Researcher: The target is a STAS/SEC14 domain-containing protein from Bacteroidota.

Target sequence: MSYCKVIDYKGVKMVYTDIENTNGGEAIPTFDAVQKLVAEFPDKSVLSCVNATNARFNKELLSKIKETVKKNNPKSKATVVCGLSKLSTLILNSIIAATGRKMKLFDSVEEGQKWLYEYEMSTSKQSATA

Starting binder: MSARERRKAMEAAIEGIAKGYSLQELVDFMPHVALRNIFRLVRDGALIRRIRREMRKSPEFARNARKWLRQLEAFIASGKMEEYLQ

Predicted starting complex, target first:
């Protein structure tokens, strides 16, 4: 079953979306939930981590993802996507092209969350000294 | 098409068939460049030869592949594959 929630990774809040092992239509309500959850955040503040391990896409899910990402772009600070296959990486490239959202790819959730943490630490300190 | 891009296109097509994606789903979901590379592998015969090898290994793959190849035949007959190869 897919879900999203705010997690605390070593003191850093991240929006974690888990669509691991889902079949297309199954994940659609999760992206509705992501949109609602992200709406509560300040602009340019959301660190997103998506676990897409062994997820299967369909037309409706892809449309929903593109819509959600595009609508949430003003809220986004950084996005990582984890666990993609070669096929799903190519599908992700289509999503990136359609939405303009920059995304970093990692083999595992742990690697993605570590990168987001380090990114937040480096960019928050730099912003604080401006 | 580079050797890296050729391998990527081959692997994506075989994975798509193995997972039960239809040809139309791949056409709808994938970037134009990736689709063109896949269709070049169809024209070369390389993808068809690889599909036949995989069909011998797995009854499930064979079921998916027969459906996918029927869709490919229709796609070719309609002229749509050639549009990508331009």

Every structure and binding effect we discuss is computed, not measured.

Weaker or stronger: the binder with valine in place of Phe29?

Modeller: Much stronger, by prediction. In the binder's second helix, Phe29 lies against the target's Asn58, Lys59, Leu62 and Ile91, and its backbone hydrogen-bonds to Ser94. Valine gives up Lys59 and Ser94 but reaches target Phe57, so a compact hydrophobic group may fit better here. Elsewhere, binder Asp28 meets Lys59, binder Glu11 loses its salt bridge to target Lys86, and binder Ala34 leaves target Leu90. This variant becomes the template, the best design so far, on which further substitutions are made.

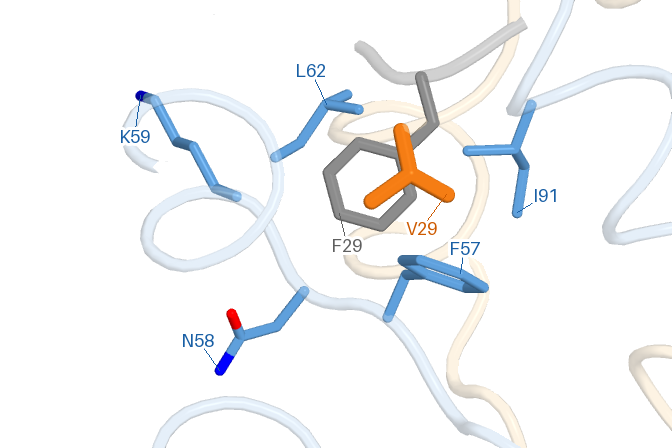
Valine (orange) in place of binder Phe29 (gray), with target Phe57, Asn58, Lys59, Leu62 and Ile91 in blue. Here and below, any dashes link polar atoms that lie close in one sampled model; the description keeps to bonds found in a majority of the models.

Researcher: Should I expect glutamine in place of Glu15 to leave binding intact, or change it?

Modeller: Expect a large change for the worse. Glu15, in the binder's first helix, hydrogen-bonds to target Ser85 and the backbone of Leu87, and rests against that leucine. Glutamine bonds to the backbone of target Lys86 and Leu87 and leans on Lys86 instead, losing Ser85. A charged carboxylate probably suits this cluster of hydrogen-bond donors better than a neutral amide.

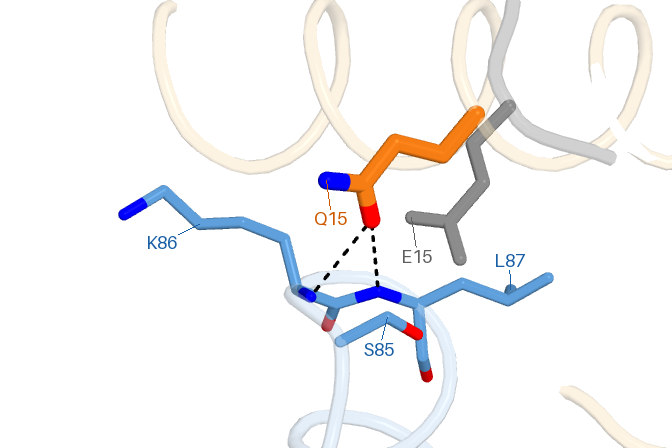
Glutamine in place of binder Glu15, with target Ser85, Lys86 and Leu87.

Researcher: Does serine in place of Val29 weaken or strengthen the association with the target?

Modeller: It greatly weakens the predicted association. Valine sits among the target's Phe57, Asn58, Leu62 and Ile91, whereas the serine variant cannot be placed reliably. A small polar side chain plausibly covers this mostly hydrophobic patch poorly.

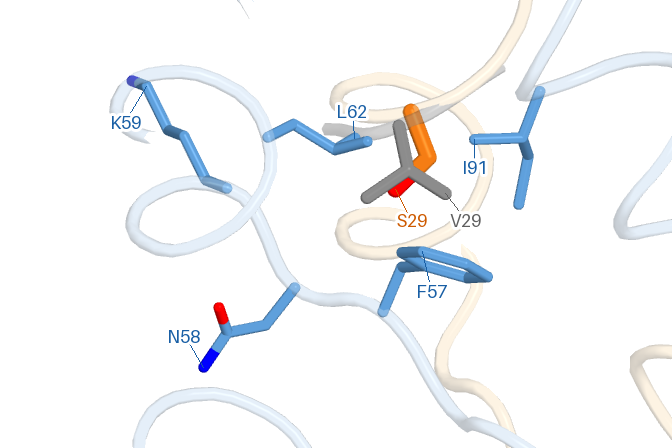
Serine in place of binder Val29, with target Phe57, Asn58, Lys59, Leu62 and Ile91.

Researcher: We are deciding which designs to keep, so should tyrosine in place of Asp28 bind worse than the template?

Modeller: Yes, far worse in the predictions. Asp28, on the binder's second helix, touches target Lys59. With tyrosine the binding arrangement is uncertain, so contacts cannot explain the loss.

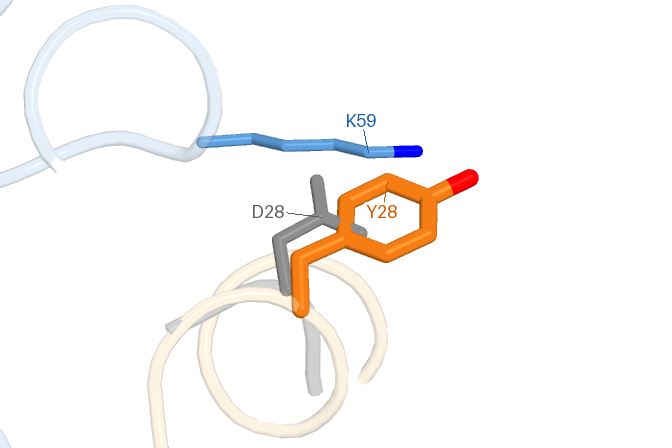
Tyrosine in place of binder Asp28, with target Lys59.

Researcher: Is tyrosine in place of Val29 something I'd regret ordering?

Modeller: Probably; predicted binding gets much worse. No dependable structure shows what replaces valine's fit against the target's Phe57 patch. Since phenylalanine also trails valine, I infer that an aromatic ring is too bulky here.

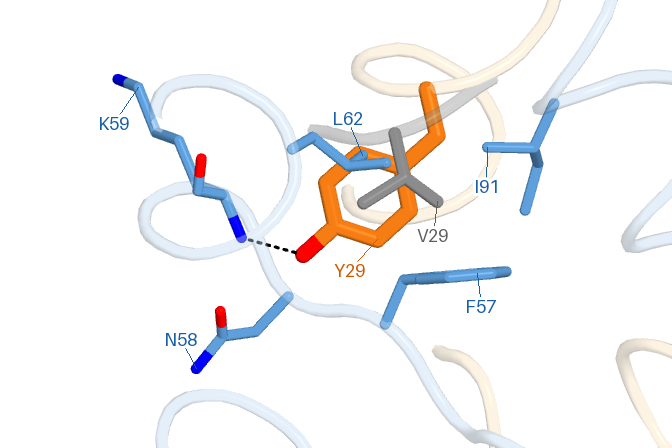
Tyrosine in place of binder Val29, with target Phe57, Asn58, Lys59, Leu62 and Ile91.

Researcher: Weaker or stronger: methionine in place of Leu26?

Modeller: Much weaker, as modelled. Leu26 reaches from the binder's second helix to target Leu87, while methionine makes no consistent contact with the target. Both are hydrophobic, so leucine's branched shape may matter.

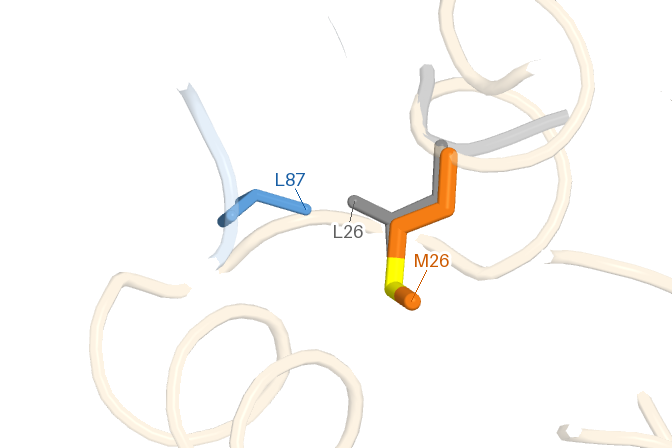
Methionine in place of binder Leu26, with target Leu87.

Researcher: Should leucine in place of Gly16 leave binding intact, or change it?

Modeller: It is predicted to change it, much for the worse. Gly16, in the binder's first helix, only grazes target Leu87. Leucine makes fuller contact, but the binder's Ala12 and Leu26 lose theirs with that same residue. The added bulk seems to displace useful neighbours.

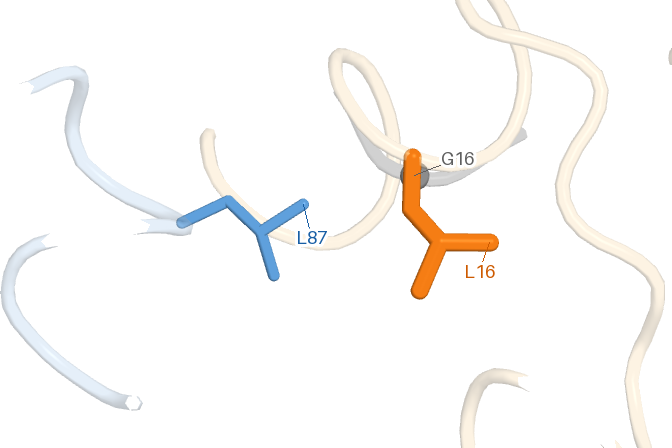
Leucine in place of binder Gly16, with target Leu87.

Researcher: Does alanine in place of Leu26 weaken or strengthen the association?

Modeller: It sharply weakens the computed association. Leucine's contact with target Leu87 disappears, and alanine finds no lasting partner. Its methyl group is probably too short to span the gap.

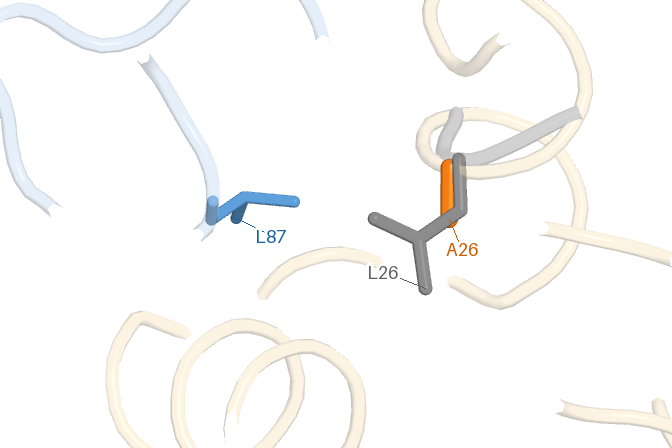
Alanine in place of binder Leu26, with target Leu87.

Researcher: For our shortlist, should asparagine in place of Asp28 bind worse than the template?

Modeller: Yes, it is predicted to bind worse. Asparagine touches target Lys59 as aspartate does, but the backbone of binder Gly20 loses its hydrogen bond to target Arg56. Removing the charge may subtly shift how the binder sits.

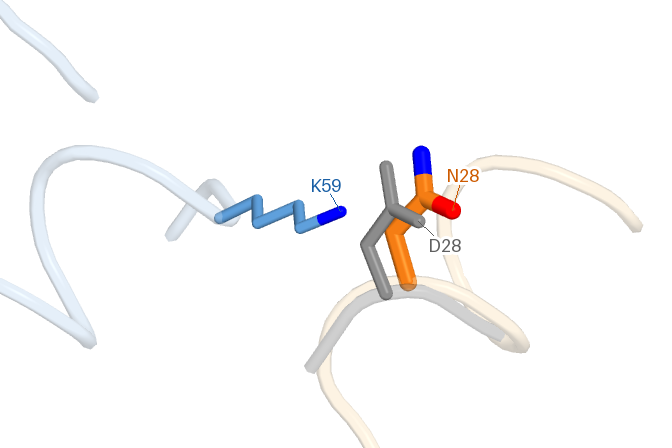
Asparagine in place of binder Asp28, with target Lys59.

Researcher: Would I regret ordering tryptophan in place of Glu15?

Modeller: Probably; modelled binding falls steeply, and the complex has no trustworthy arrangement. A large indole presumably cannot reproduce glutamate's hydrogen bonds to target Ser85 and the Leu87 backbone.

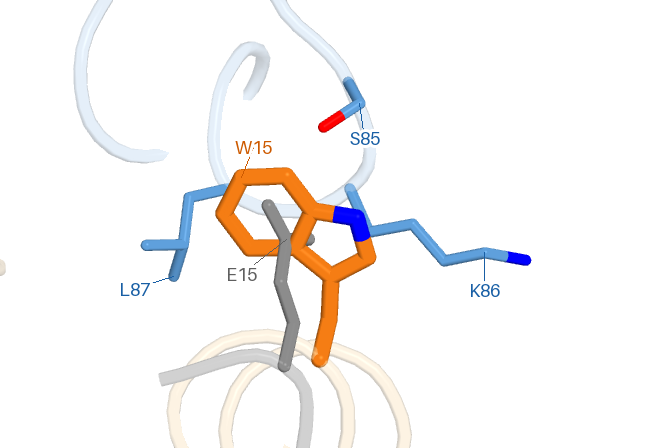
Tryptophan in place of binder Glu15, with target Ser85, Lys86 and Leu87.

Researcher: Weaker or stronger: methionine in place of Ala12?

Modeller: Far weaker, by prediction. Ala12, on the binder's first helix, nestles against target Leu87; methionine meets target Leu90 instead. Binder Met30 loses its contact with Leu90, although binder Lys19 gains a hydrogen bond to target Ser85. The longer side chain may disrupt a close hydrophobic fit.

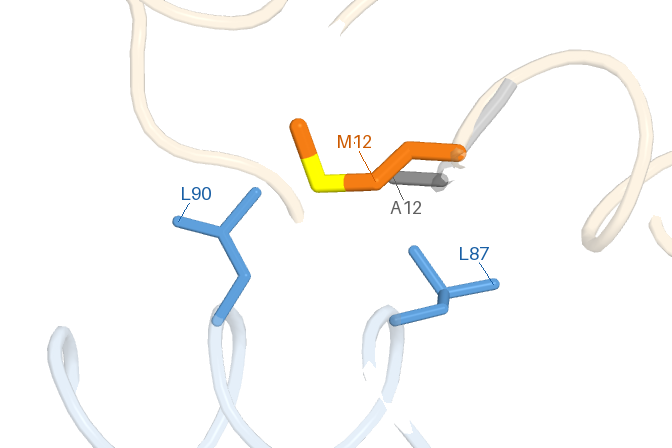
Methionine in place of binder Ala12, with target Leu87 and Leu90.

Researcher: Should I expect glutamate in place of Tyr21 to preserve binding, or change it?

Modeller: Expect it to become much worse. Tyr21, in the loop between the binder's first and second helices, lies against target Arg56 and Leu87. The variant's placement is unresolved, but glutamate would remove the ring's broad surface and could put a charge beside that leucine.

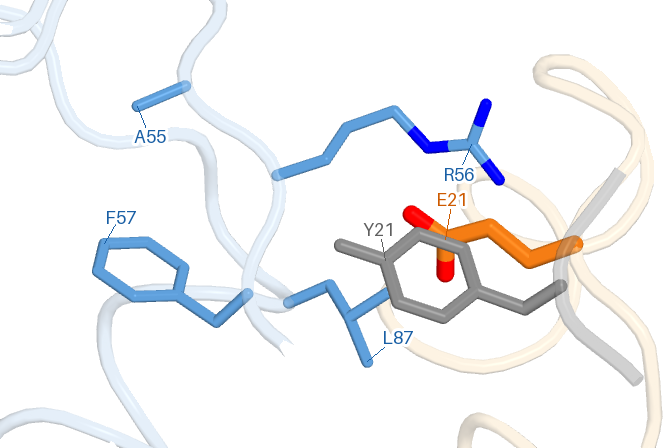
Glutamate in place of binder Tyr21, with target Ala55, Arg56, Phe57 and Leu87.

Researcher: Does histidine in place of Lys8 weaken or strengthen the association?

Modeller: It strengthens it in the predictions. Lys8, in the binder's first helix, only brushes target Leu90. Histidine settles against the target's Lys86, Thr89 and Leu90 and hydrogen-bonds to the Lys86 backbone. Its compact ring appears to supply both surface contact and a polar anchor. This design, carrying His8 and Val29, becomes the template.

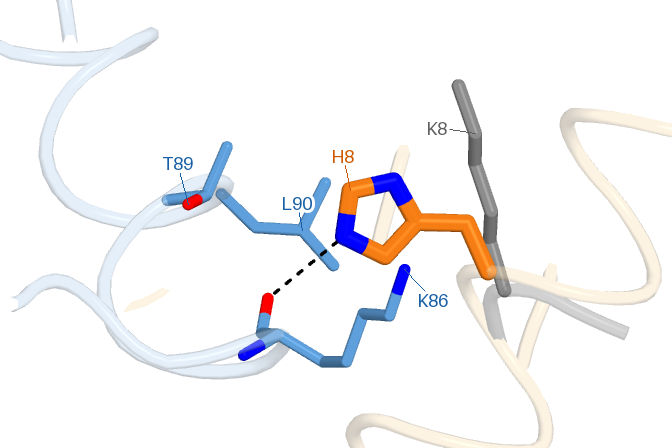
Histidine in place of binder Lys8, with target Lys86, Thr89 and Leu90.

Researcher: In choosing what to keep, should I expect methionine in place of Leu26 to bind worse than this new template?

Modeller: Yes, computed binding is worse. As in the earlier trial, the contact with target Leu87 goes and nothing stable replaces it, again suggesting that leucine's shape matters.

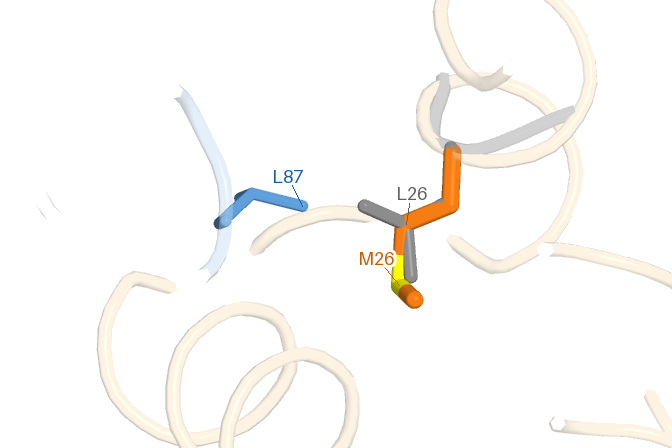
Methionine in place of binder Leu26, with target Leu87.

Researcher: Is tyrosine in place of Glu25 an order I'd regret?

Modeller: Probably; predicted binding is far worse. Glu25, on the binder's second helix, forms a salt bridge with target Arg56. Tyrosine trades that for contact with target Phe57 and Asn58 and a hydrogen bond to the Phe57 backbone. Binder Asp28 gains a salt bridge to target Lys59, but binder Lys19 loses its backbone bond to Arg56, and binder Val29 leaves Phe57. Holding Arg56 seems to be worth more than the new contacts.

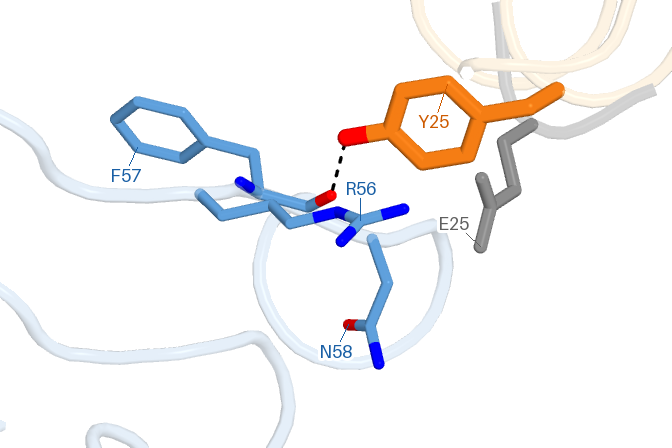
Tyrosine in place of binder Glu25, with target Arg56, Phe57 and Asn58.

Researcher: Weaker or stronger on this template: glutamine in place of Glu15?

Modeller: Much weaker, as computed. Both side chains hydrogen-bond to the backbone of target Lys86 and Leu87, but glutamine loses the bond to target Ser85 and rests on Lys86 rather than Leu87. The backbone bonds alone appear insufficient.

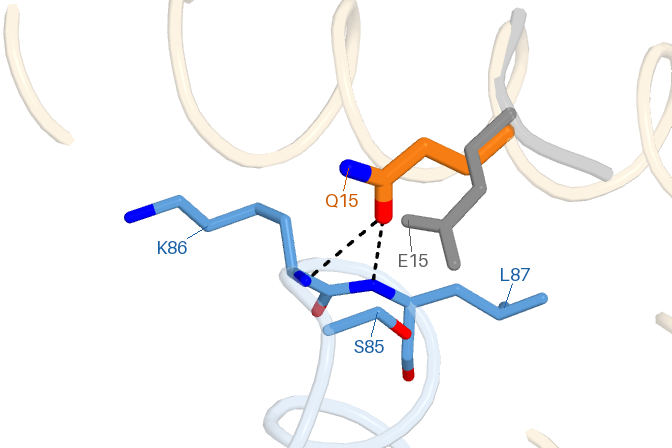
Glutamine in place of binder Glu15, with target Ser85, Lys86 and Leu87.

Researcher: Would serine in place of Asp28 leave binding intact, or change it?

Modeller: It changes predicted binding for the worse. Serine still touches target Lys59, while binder Val29 loses contact with target Phe57. Those changes alone do not establish the cause.

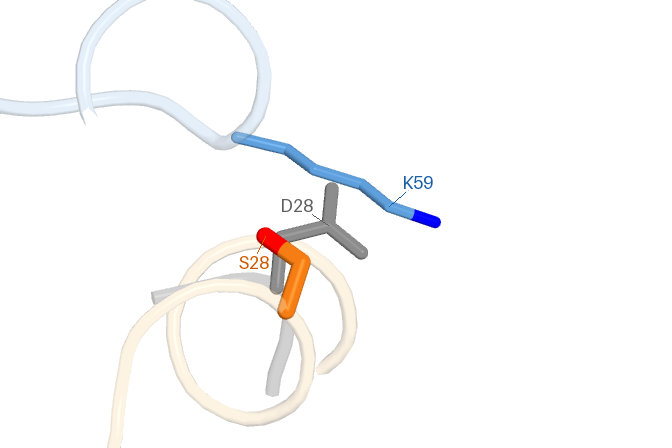
Serine in place of binder Asp28, with target Lys59.

Researcher: Does isoleucine in place of Glu11 weaken or strengthen the association?

Modeller: It weakens the modelled association. Either residue contacts target Lys86 from the binder's first helix. However, nearby binder His8 swaps its bond to the Lys86 backbone for another hydrogen bond to that residue, and leaves target Thr89 and Leu90. Glu11 may help keep the histidine seated.

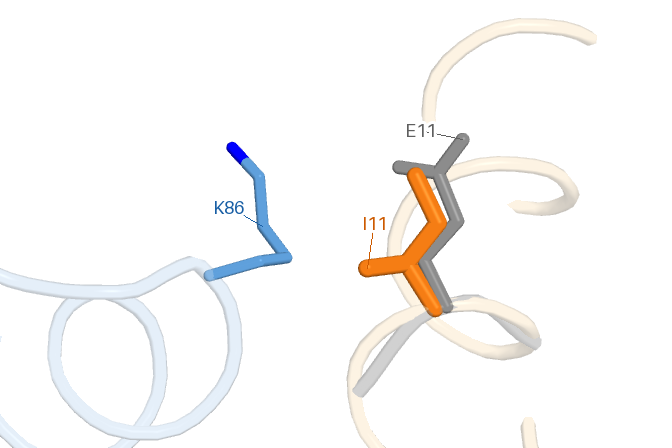
Isoleucine in place of binder Glu11, with target Lys86.

Researcher: As we weigh which designs to keep, should lysine in place of Asp28 bind worse than the template?

Modeller: No, it is predicted to bind about the same, and the template stays. Lysine also touches target Lys59, which argues against a need for opposite charges there. Binder Val29 loses target Phe57 just as it does with serine at position 28, so the contacts don't explain why lysine fares better.

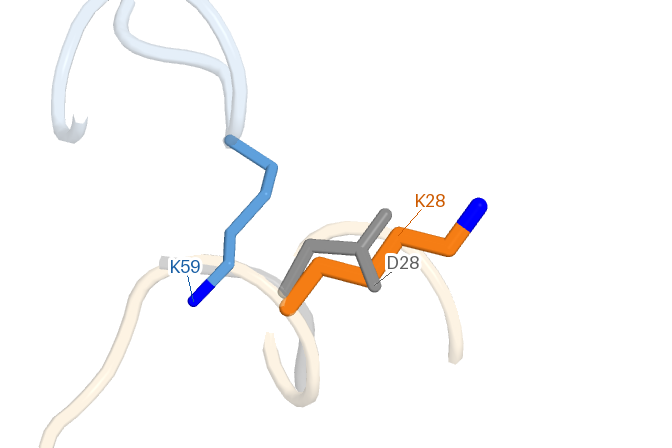
Lysine in place of binder Asp28, with target Lys59.

Researcher: Which design is best overall?

Modeller: The one with histidine in place of Lys8 and valine in place of Phe29. It is predicted to bind far better than the start, with a confidently modelled interface.

Its sequence: MSARERRHAMEAAIEGIAKGYSLQELVDVMPHVALRNIFRLVRDGALIRRIRREMRKSPEFARNARKWLRQLEAFIASGKMEEYLQ

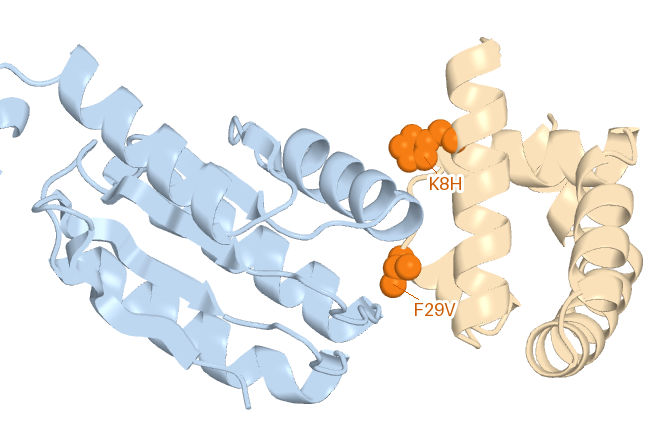
The whole final complex, with the target pale blue, the binder pale orange, and binder His8 and Val29 as orange spheres.

Researcher: What does this target want from a binder?

Modeller: The predictions favor a close hydrophobic fit around target Leu87 and Leu90, supplied by the binder's small Ala12, aromatic Tyr21 and branched Leu26, along with Met30 and Pro31, while Gly16 leaves room. The target's Phe57 and Ile91 suit a compact nonpolar residue, valine, at binder position 29.

Around that core, they favor specific polar partners: binder Glu15 for target Ser85 and the adjoining backbone, binder His8 for the target's Lys86 backbone, and binder Glu25, with the Lys19 and Gly20 backbone, for target Arg56. Binder Glu11 is best kept beside His8, and position 28 does best with a charged residue, aspartate or lysine, among those tried.

In the binder, they argue against bulk at positions 12 and 16, aromatic rings at 15, 25, 28 and 29, serine at 29, glutamate at 21, neutralizing Glu15, and shortening or unbranching Leu26.